# Reading an antibody interface on a Mesotoga S23 ribosomal protein

The binder, an antibody Fv, covers a patch of helices and connecting loops on the S23 ribosomal protein from Mesotoga. This surface mixes nonpolar side chains with many acidic ones. Nothing here has been measured: every structure and outcome comes from computational prediction.

Target sequence, possibly one domain of the protein: MGKSFAKDVYELTSFFPSDEKFGLVAQLRRAAVSVVSNIAEGAGKKHKKDFDHFLYLARGSLNETVAQLEISFEFGYMNRDRLDHIEMKAESINKML

Starting binder: VH: QVQLVESGGGLVKPGGSLRLSCAASGFTFSSAQMNWVRQAPGKGLEWVGRILNKNQNYTTDHAAPVKGRFAISRDDSENTLYLQMNSLKTEDTAVYYCTTFLLIYSSSGLYVKDVWGQGTMVTVSS VL: DIQMTQSPSSLSASVGDRVTITCRAGQSVRKFLNWYQQKPGKAPKLLIYAASKLLSGVPSRFSGSGSGTDFTLTISSLQREDFATYYCQQVYYGHSFGGGTKVEIK

Computed backbone of the complex, before any changes:
């Protein structure tokens, strides 16, 4: 689920202009991987308070990724169908957190 | 300095054709989505169409009133956007602007800037 | 093409007034809604993108709100330089502009 989302972000950003490689591409990929990482870290925690903390971080990373995808759409780096598809995955993850 | 300059406007009879050009400078033109917007004298803004960048296969989209009559193209090696207008009608009379929406990376962070040309006048009249 | 209904079509106001302009989309455009200002003889100028995000250099008296189909531009205290025509634009289903709102001095 989170892995599938990160994979989709990597695939999508491979089509971005090369002058975004160290800008939006890097930021999007980092934020998307952080979703997966924070979920995995939380799942390994014994105490509920620590578990909840990492789920909070995962939601923050997810929100960051979505915001950057939306601005990328406004710049014309992806079409509407790709945006809608990846945001449906993001919303599914958000509901599970 | 970021700049867009339209040219090629003029007087043309109904049923005629005209090609507009938009010269870009001061930004990475090949990465940008480019738009045409028109404004009839004393009237509001009307989107004409857009063309995406090479990474999006130069995909175009047009407003319904001009679909099939107008074609948008670009030459990234010349930093130039084009609008080919065919089967012109009197209702196509307007100032035509090229415009884009840019992301600017600065020392204080990211910010957004719109860029517009000065416009070129197209008059379709008998 | 998405119909954008902008209201009012014109209004008269005094310096210092709070001005509210509305824009309604024929179907949801989510947050993908821009606001432009245009003065006579000039190209339009983007004020707000993504419904509520101000461009750099735009005065804080301008604000935008809404999502889906209903959007509002607010000028909290109208200044002499704000007398202009304002346009909304959706950018989700292609692009389309509202009909404009001319803000005139009373």
């Amino acid at each position: 689920m989170g892995k599938s989302f990160a994979k989709d972000v990597y695939e999508l950003t491979s089509f971005f202009p090369s002058d975004e490689k160290f800008g939006l591409v890097a930021q999007l990929r980092r934020a998307a991987v952080s979703v997966v990482s924070n979920i995995a870290e939380g799942a390994g925690k014994k105490h509920k308070k620590d578990f909840d903390h990492f789920l909070y971080l995962a939601r923050g990373s997810l929100n960051e990724t979505v915001a950057q995808l939306e601005i990328s759409f406004e710049f014309g780096y992806m079409n509407r169908d790709r945006l809608d598809h990846i945001e449906m995955k993001a919303e599914s993850i958000n509901k599970m957190l | 300095q970021v700049q867009l300059v339209e040219s090629g406007g003029g007087l043309v009879k109904p049923g005629g054709s005209l090609r507009l050009s938009c010269a870009a400078s001061g930004f990475t033109f090949s990465s940008a989505q480019m738009n045409w917007v028109r404004q009839a004298p004393g009237k509001g803004l009307e989107w004409v169409g857009r063309i995406l960048n090479k990474n999006q296969n130069y995909t175009t989209d047009h407003a319904a009133p001009v679909k099939g009559r107008f074609a948008i193209s670009r030459d990234d090696s010349e930093n130039t956007l084009y609008l080919q207008m065919n089967s012109l009608k009197t209702e196509d009379t307007a100032v035509y602007y090229c415009t884009t929406f840019l992301l600017i990376y600065s020392s204080s962070g990211l910010y957004v800037k719109d860029v517009w040309g000065q416009g070129t006048m197209v008059t379709v009249s008998s | 093409d998405i119909q954008m209904t902008q209201s009012p079509s014109s209004l008269s106001a005094s310096v210092g007034d709070r001005v509210t302009i509305t824009c309604r989309a024929g179907q949801s455009v989510r947050k993908f809604l821009n606001w432009y200002q245009q003065k006579p003889g000039k190209a339009p100028k983007l004020l707000i993108y993504a419904a509520s995000k101000l461009l750099s250099g735009v005065p804080s008296r301008f604000s935008g709100s809404g999502s889906g189909t209903d959007f509002t531009l607010t000028i909290s205290s109208l200044q002499r330089e704000d007398f202009a025509t304002y346009y909304c634009q959706q950018v989700y289903y292609g692009h389309s502009f509202g009909g404009g709102t001319k803000v005139e001095i009373k």

Residues are numbered sequentially along each chain, without a standard antibody scheme. Each candidate is built on the current lead, the best design so far, and compared with it.

## Light-chain loops and the heavy-chain rim

What does light-chain Y93M do? The prediction is essentially unchanged, and the starting design remains the current lead. Light-chain Tyr93 rests against the target's Arg80, and methionine does the same. This contact apparently does not require an aromatic ring.

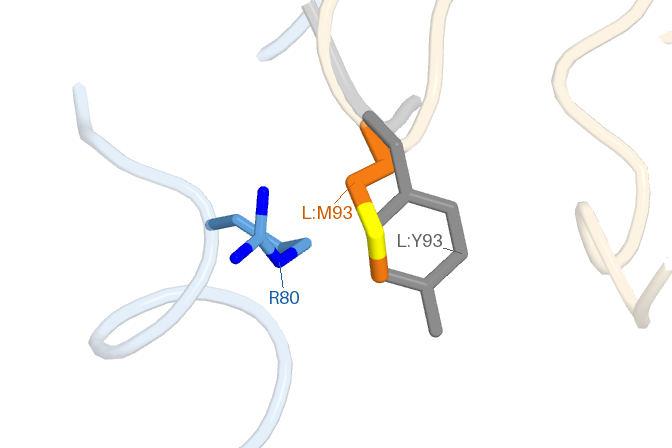
Light-chain Y93M beside the target's Arg80, with the old side chain in gray, the new one in orange and target residues in blue. Each close-up shows one of several predicted models, with close polar atoms joined by dashes; some don't hold up in repeat predictions, and the text doesn't count them.

How does heavy-chain N55Y/Y105I fare? It comes out behind in the prediction and is dropped. Heavy-chain Asn55 donates a hydrogen bond to the backbone of the target's Phe15, whereas tyrosine there leans on Pro17. Heavy-chain Tyr105 lies against the target's Glu20 and Gly23 and hydrogen-bonds to Glu20 and the Leu24 backbone; isoleucine keeps only the Gly23 contact. Lost hydrogen bonds are a plausible cause, but this candidate cannot separate the replacements.

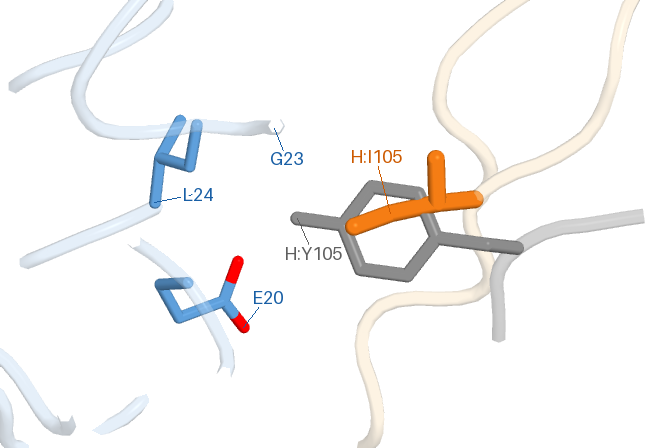
Heavy-chain Y105I with the target's Glu20, Gly23 and Leu24.

What follows from light-chain F32W? The predicted effect is strongly negative, so phenylalanine stays. Light-chain Phe32 sits among the target's Glu70, Phe73, Glu74 and Leu83, and tryptophan keeps all but Glu74. Nearby, light-chain Tyr92 loses the target's Phe73, light-chain Tyr49 loses Ile71, and heavy-chain Gln33 loses its bond to the Glu74 backbone. A new salt bridge from light-chain Lys53 to Glu70 does not compensate. The larger ring probably disturbs the fit of its neighbors.

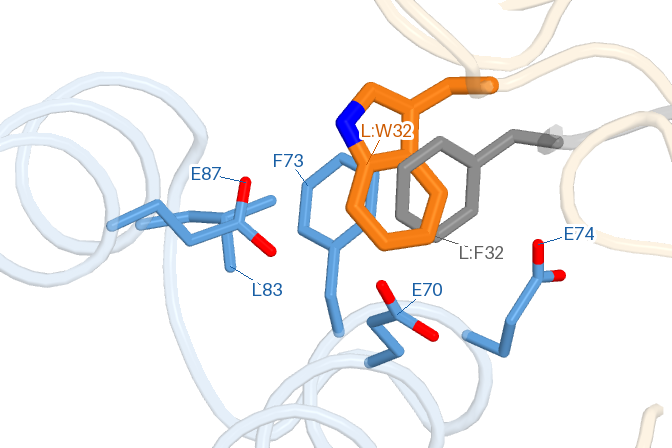
Light-chain F32W with the target's Glu70, Phe73, Glu74, Leu83 and Glu87.

Where does light-chain Y92Q land? It comes out far behind in the prediction and is set aside. Light-chain Tyr92 nestles against the target's Phe73 and Arg80, hydrogen-bonds to Asp84, and bonds to Arg80 through its backbone. With glutamine, the complex cannot be placed reliably, so there are no new contacts to describe. Tyrosine's combination of a broad ring and a polar tip seems important here.

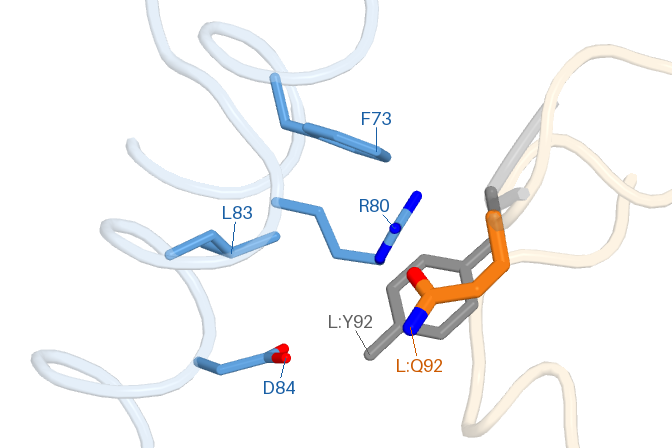
Light-chain Y92Q with the target's Phe73, Arg80, Leu83 and Asp84.

What happens when heavy-chain S31N is paired with light-chain F32M? The predicted effect is negative, and neither is kept. Like serine, heavy-chain Asn31 touches the target's Pro17 and hydrogen-bonds to Asp19. Light-chain Met32 retains the target's Glu70 and Phe73 but gives up Glu74 and Leu83, while light-chain Asn34 gains a hydrogen bond to Glu74. Methionine may fill the site less well than a flat ring, although it is not tested alone.

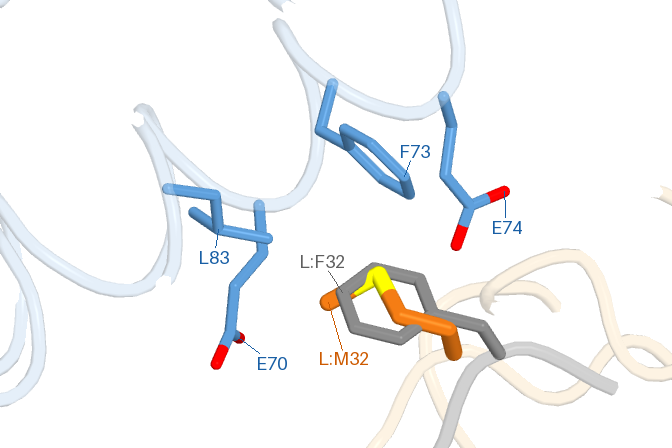
Light-chain F32M with the target's Glu70, Phe73, Glu74 and Leu83.

How does heavy-chain N55M compare? It comes out level, leaving the current lead in place. The hydrogen bond from heavy-chain Asn55 to the target's Phe15 backbone gives way to methionine resting against Phe15. Either polar or nonpolar contact appears acceptable at this edge.

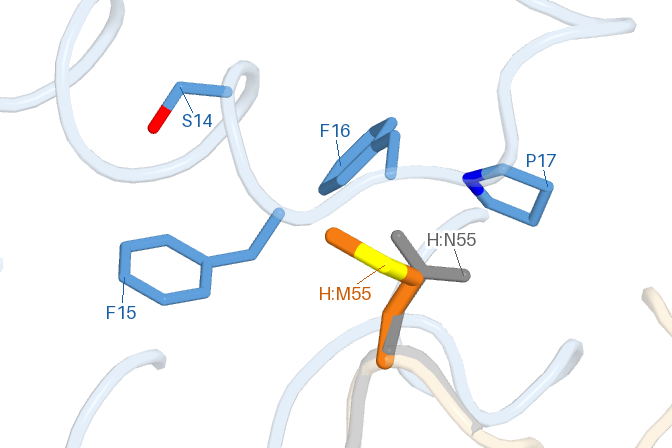
Heavy-chain N55M with the target's Ser14, Phe15, Phe16 and Pro17.

## The stretch from Glu70 to Arg80

What is the effect of heavy-chain Q56M/F101K? This candidate comes out ahead in the prediction and becomes the current lead. Heavy-chain Gln56 touches the target's Tyr77 and hydrogen-bonds to its backbone; methionine trades that bond for contact along Tyr77, Met78 and Asn79. Heavy-chain Phe101 lies against the target's Glu74 and Phe75, while lysine keeps only Phe75.

Around the target's Glu74, light-chain Asn34 gains a hydrogen bond and light-chain Phe32 loses contact. Heavy-chain Leu103 picks up the target's Ile71 as light-chain Tyr49 releases it. A positive charge near acidic Glu74 could help even without a salt bridge, but this pair alone does not show which replacement matters.

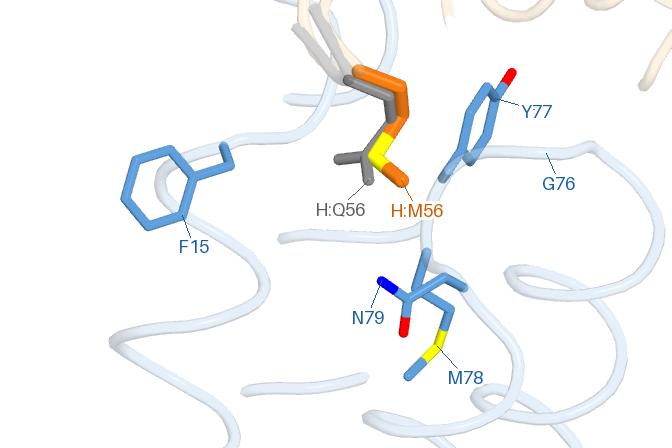
Heavy-chain Q56M with the target's Phe15, Gly76, Tyr77, Met78 and Asn79.

What does heavy-chain K101R change? The predicted effect is neutral, and lysine stays. Arginine keeps the contact with the target's Phe75 and forms a salt bridge with Glu74. Light-chain Phe32 regains Glu74, but light-chain Asn34 loses its hydrogen bond there. These shifts may cancel, and either long, positive side chain seems to serve.

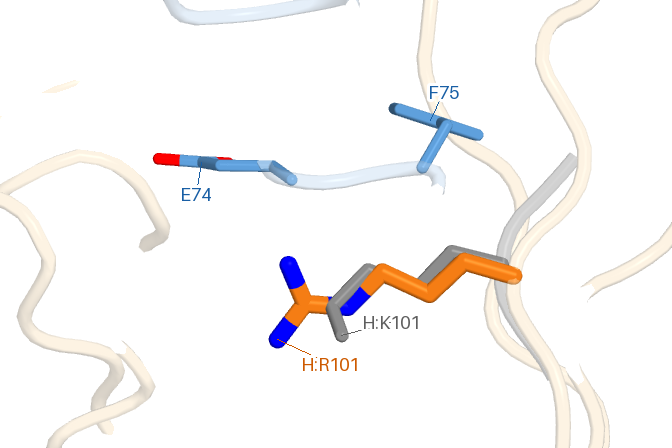
Heavy-chain K101R with the target's Glu74 and Phe75.

How does light-chain A50I turn out? The predicted effect is positive, making this the current lead. Light-chain Ala50 only grazes the target's Glu74, whereas isoleucine reaches Glu70, Ile71 and Glu74. Heavy-chain Lys101 now forms a salt bridge with Glu74, and light-chain Tyr49 touches it too. Heavy-chain Gln33 lets go of the Glu74 backbone and Phe75, and light-chain Val91 leaves Glu74. The branched side chain probably fills spare room against the helix, where even glutamates offer nonpolar stems.

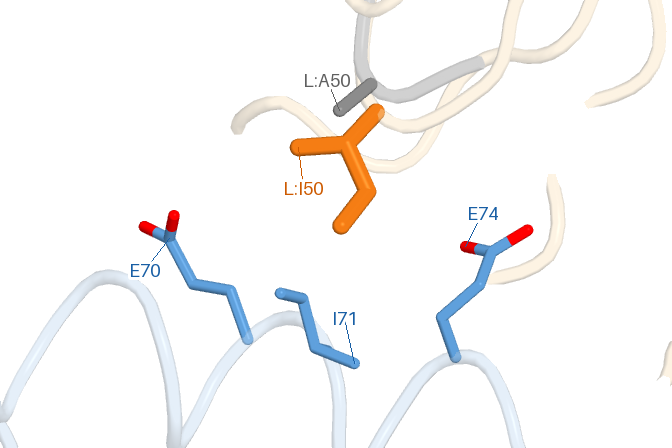
Light-chain A50I with the target's Glu70, Ile71 and Glu74.

What comes of light-chain Y93N? The prediction barely moves, so tyrosine is retained. Asparagine preserves the contact with the target's Arg80 and adds a hydrogen bond to it. Such a bond may merely replace one with water. With tyrosine, methionine and asparagine all performing similarly, this position looks permissive.

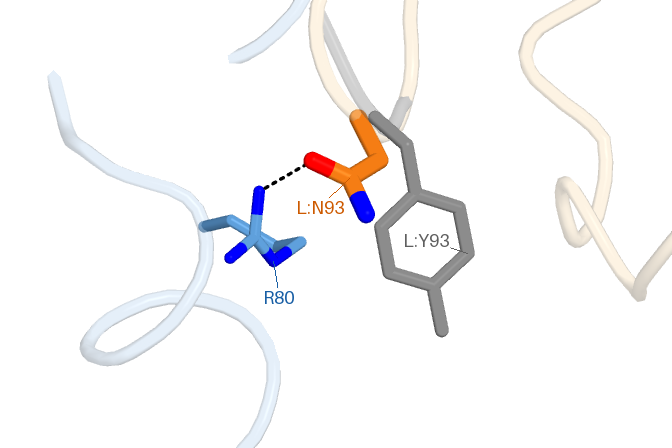
Light-chain Y93N with the target's Arg80.

## The third heavy-chain loop

What does heavy-chain L103F bring? It falls behind the current lead in the prediction and is discarded. Leucine and phenylalanine both touch the target's Leu24, Ile71 and Phe75, so the direct contacts do not explain the result. Elsewhere, heavy-chain Gln33 recovers the Glu74 backbone and Phe75, and heavy-chain Asn55 bonds to the Phe16 backbone. However, heavy-chain Leu52 loses Gly76, heavy-chain Tyr105 fits less closely against Glu20, and light-chain Tyr49 loses Glu74. The ring may be too bulky for this nonpolar pocket.

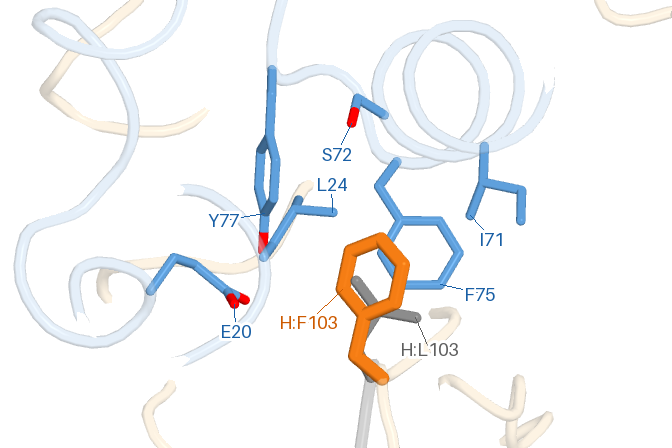
Heavy-chain L103F with the target's Glu20, Leu24, Ile71, Ser72, Phe75 and Tyr77.

Where does heavy-chain L110R leave the design? Ahead in the prediction, and this candidate takes over as the current lead. Heavy-chain Leu110 has no consistent contact with the target, but arginine hydrogen-bonds to the target's Gln27 and Gln68. Its length and donor-rich tip likely let it reach polar partners that leucine cannot use.

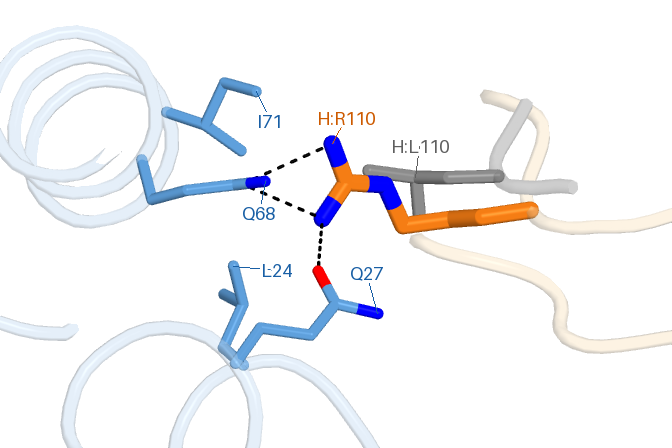
Heavy-chain L110R with the target's Leu24, Gln27, Gln68 and Ile71.

How does heavy-chain Y105R perform? The predicted effect is negative, and tyrosine stays. Arginine only brushes the target's Phe22, abandoning tyrosine's contacts with Glu20, Gly23 and the Leu24 backbone. Heavy-chain Arg110 gains a salt bridge with Glu20 but loses its bond to Gln68. Together with the earlier isoleucine candidate, this suggests that the site favors tyrosine's shape and hydrogen bonding. A nearby acid does not by itself make arginine a good choice.

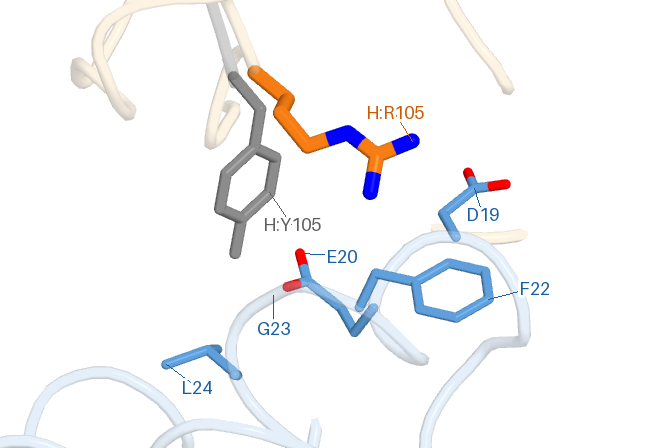
Heavy-chain Y105R with the target's Asp19, Glu20, Phe22, Gly23 and Leu24.

What is the result of heavy-chain L103F/R110W? The candidate comes out far behind in the prediction, and the current lead stands. Heavy-chain Phe103 again touches the same target residues as leucine. Heavy-chain Trp110 rests on the target's Ile71, forfeiting arginine's bonds to Gln27 and Gln68. Light-chain Tyr49 and Ile50 lose Glu74 and heavy-chain Thr28 loses its bond to Asp19, although heavy-chain Gln33 recovers Glu74 and Phe75. L103F alone already does worse, so the deeper drop probably reflects the lost arginine bonds, perhaps with crowding between the rings.

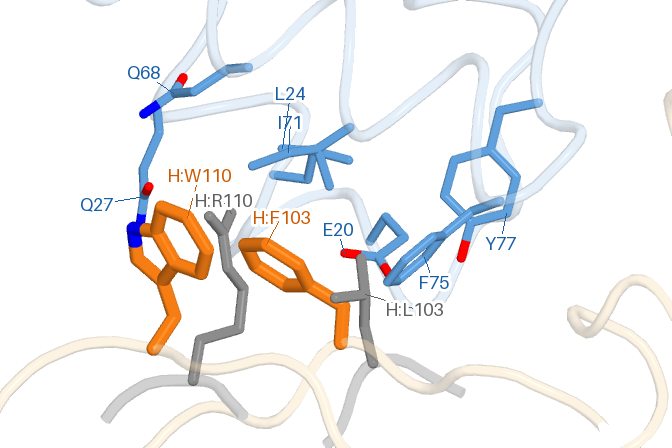
Heavy-chain L103F/R110W with the target's Glu20, Leu24, Gln27, Gln68, Ile71, Phe75 and Tyr77.

## The first and second heavy-chain loops

What happens with heavy-chain M56Q? The predicted effect is negligible, and methionine remains in the current lead. The original glutamine restores the hydrogen bond to the target's Tyr77 backbone and still touches Tyr77, but gives up Met78 and Asn79. Since this reversal costs little, F101K probably supplies most of the earlier gain from Q56M/F101K.

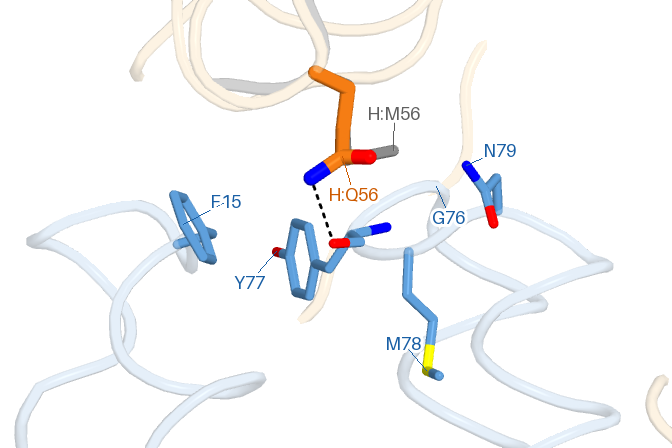
Heavy-chain M56Q with the target's Phe15, Gly76, Tyr77, Met78 and Asn79.

How does heavy-chain S31G compare? It is about even with the current lead in the prediction, and serine is kept. Heavy-chain Ser31 touches the target's Pro17 and hydrogen-bonds to Asp19, while glycine only skims Pro17 and Tyr77. Serine's contacts therefore seem to contribute little, despite looking useful in the structure.

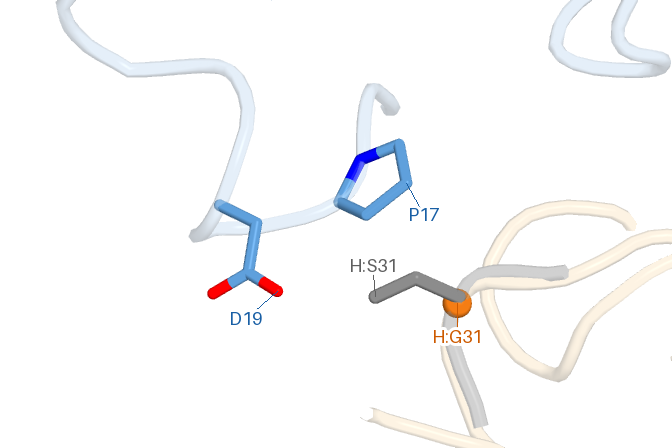
Heavy-chain S31G with the target's Pro17 and Asp19.

## What this surface favors

The best design carries heavy-chain Q56M/F101K/L110R and light-chain A50I. It comes out far ahead of the starting design in the prediction, and its interface is modelled with confidence.

Final binder: VH: QVQLVESGGGLVKPGGSLRLSCAASGFTFSSAQMNWVRQAPGKGLEWVGRILNKNMNYTTDHAAPVKGRFAISRDDSENTLYLQMNSLKTEDTAVYYCTTKLLIYSSSGRYVKDVWGQGTMVTVSS VL: DIQMTQSPSSLSASVGDRVTITCRAGQSVRKFLNWYQQKPGKAPKLLIYIASKLLSGVPSRFSGSGSGTDFTLTISSLQREDFATYYCQQVYYGHSFGGGTKVEIK

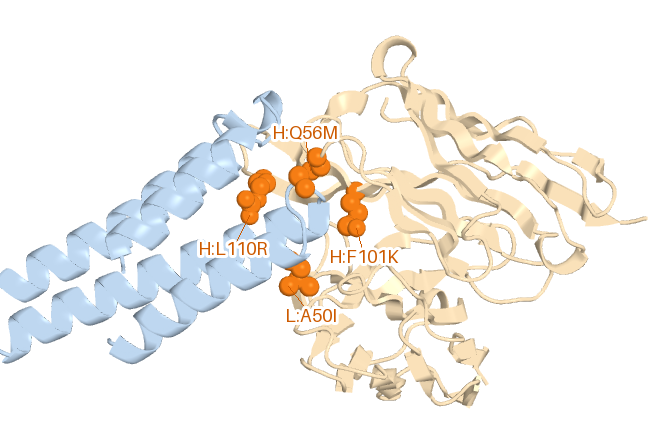
The whole final complex, with the target in pale blue, the binder in pale orange and side chains that differ from the start as orange spheres.

The predictions favor keeping light-chain Tyr92 against the target's Phe73, Arg80 and Asp84, and light-chain Phe32 against Glu70, Phe73 and Leu83. They also favor heavy-chain Leu103 in the pocket formed by Leu24, Ile71 and Phe75, and heavy-chain Tyr105 along Glu20, Gly23 and the Leu24 backbone.

Around these anchors, the predictions favor a long, positive side chain at heavy-chain 101 near the target's Glu74, a branched nonpolar one at light-chain 50 against Ile71, and arginine at heavy-chain 110 to reach Gln27 and Gln68. Light-chain Arg30 and Lys31 form modelled salt bridges with the target's acids, but their importance is untested. Light-chain 93 and heavy-chain 31, 55 and 56 each tolerate the single replacements tried.

The changes to avoid, as predicted, are bulkier side chains at light-chain 32 and heavy-chain 103, the loss of tyrosine at light-chain 92 or heavy-chain 105, and probably the exchange of heavy-chain Arg110's hydrogen bonds for aromatic bulk.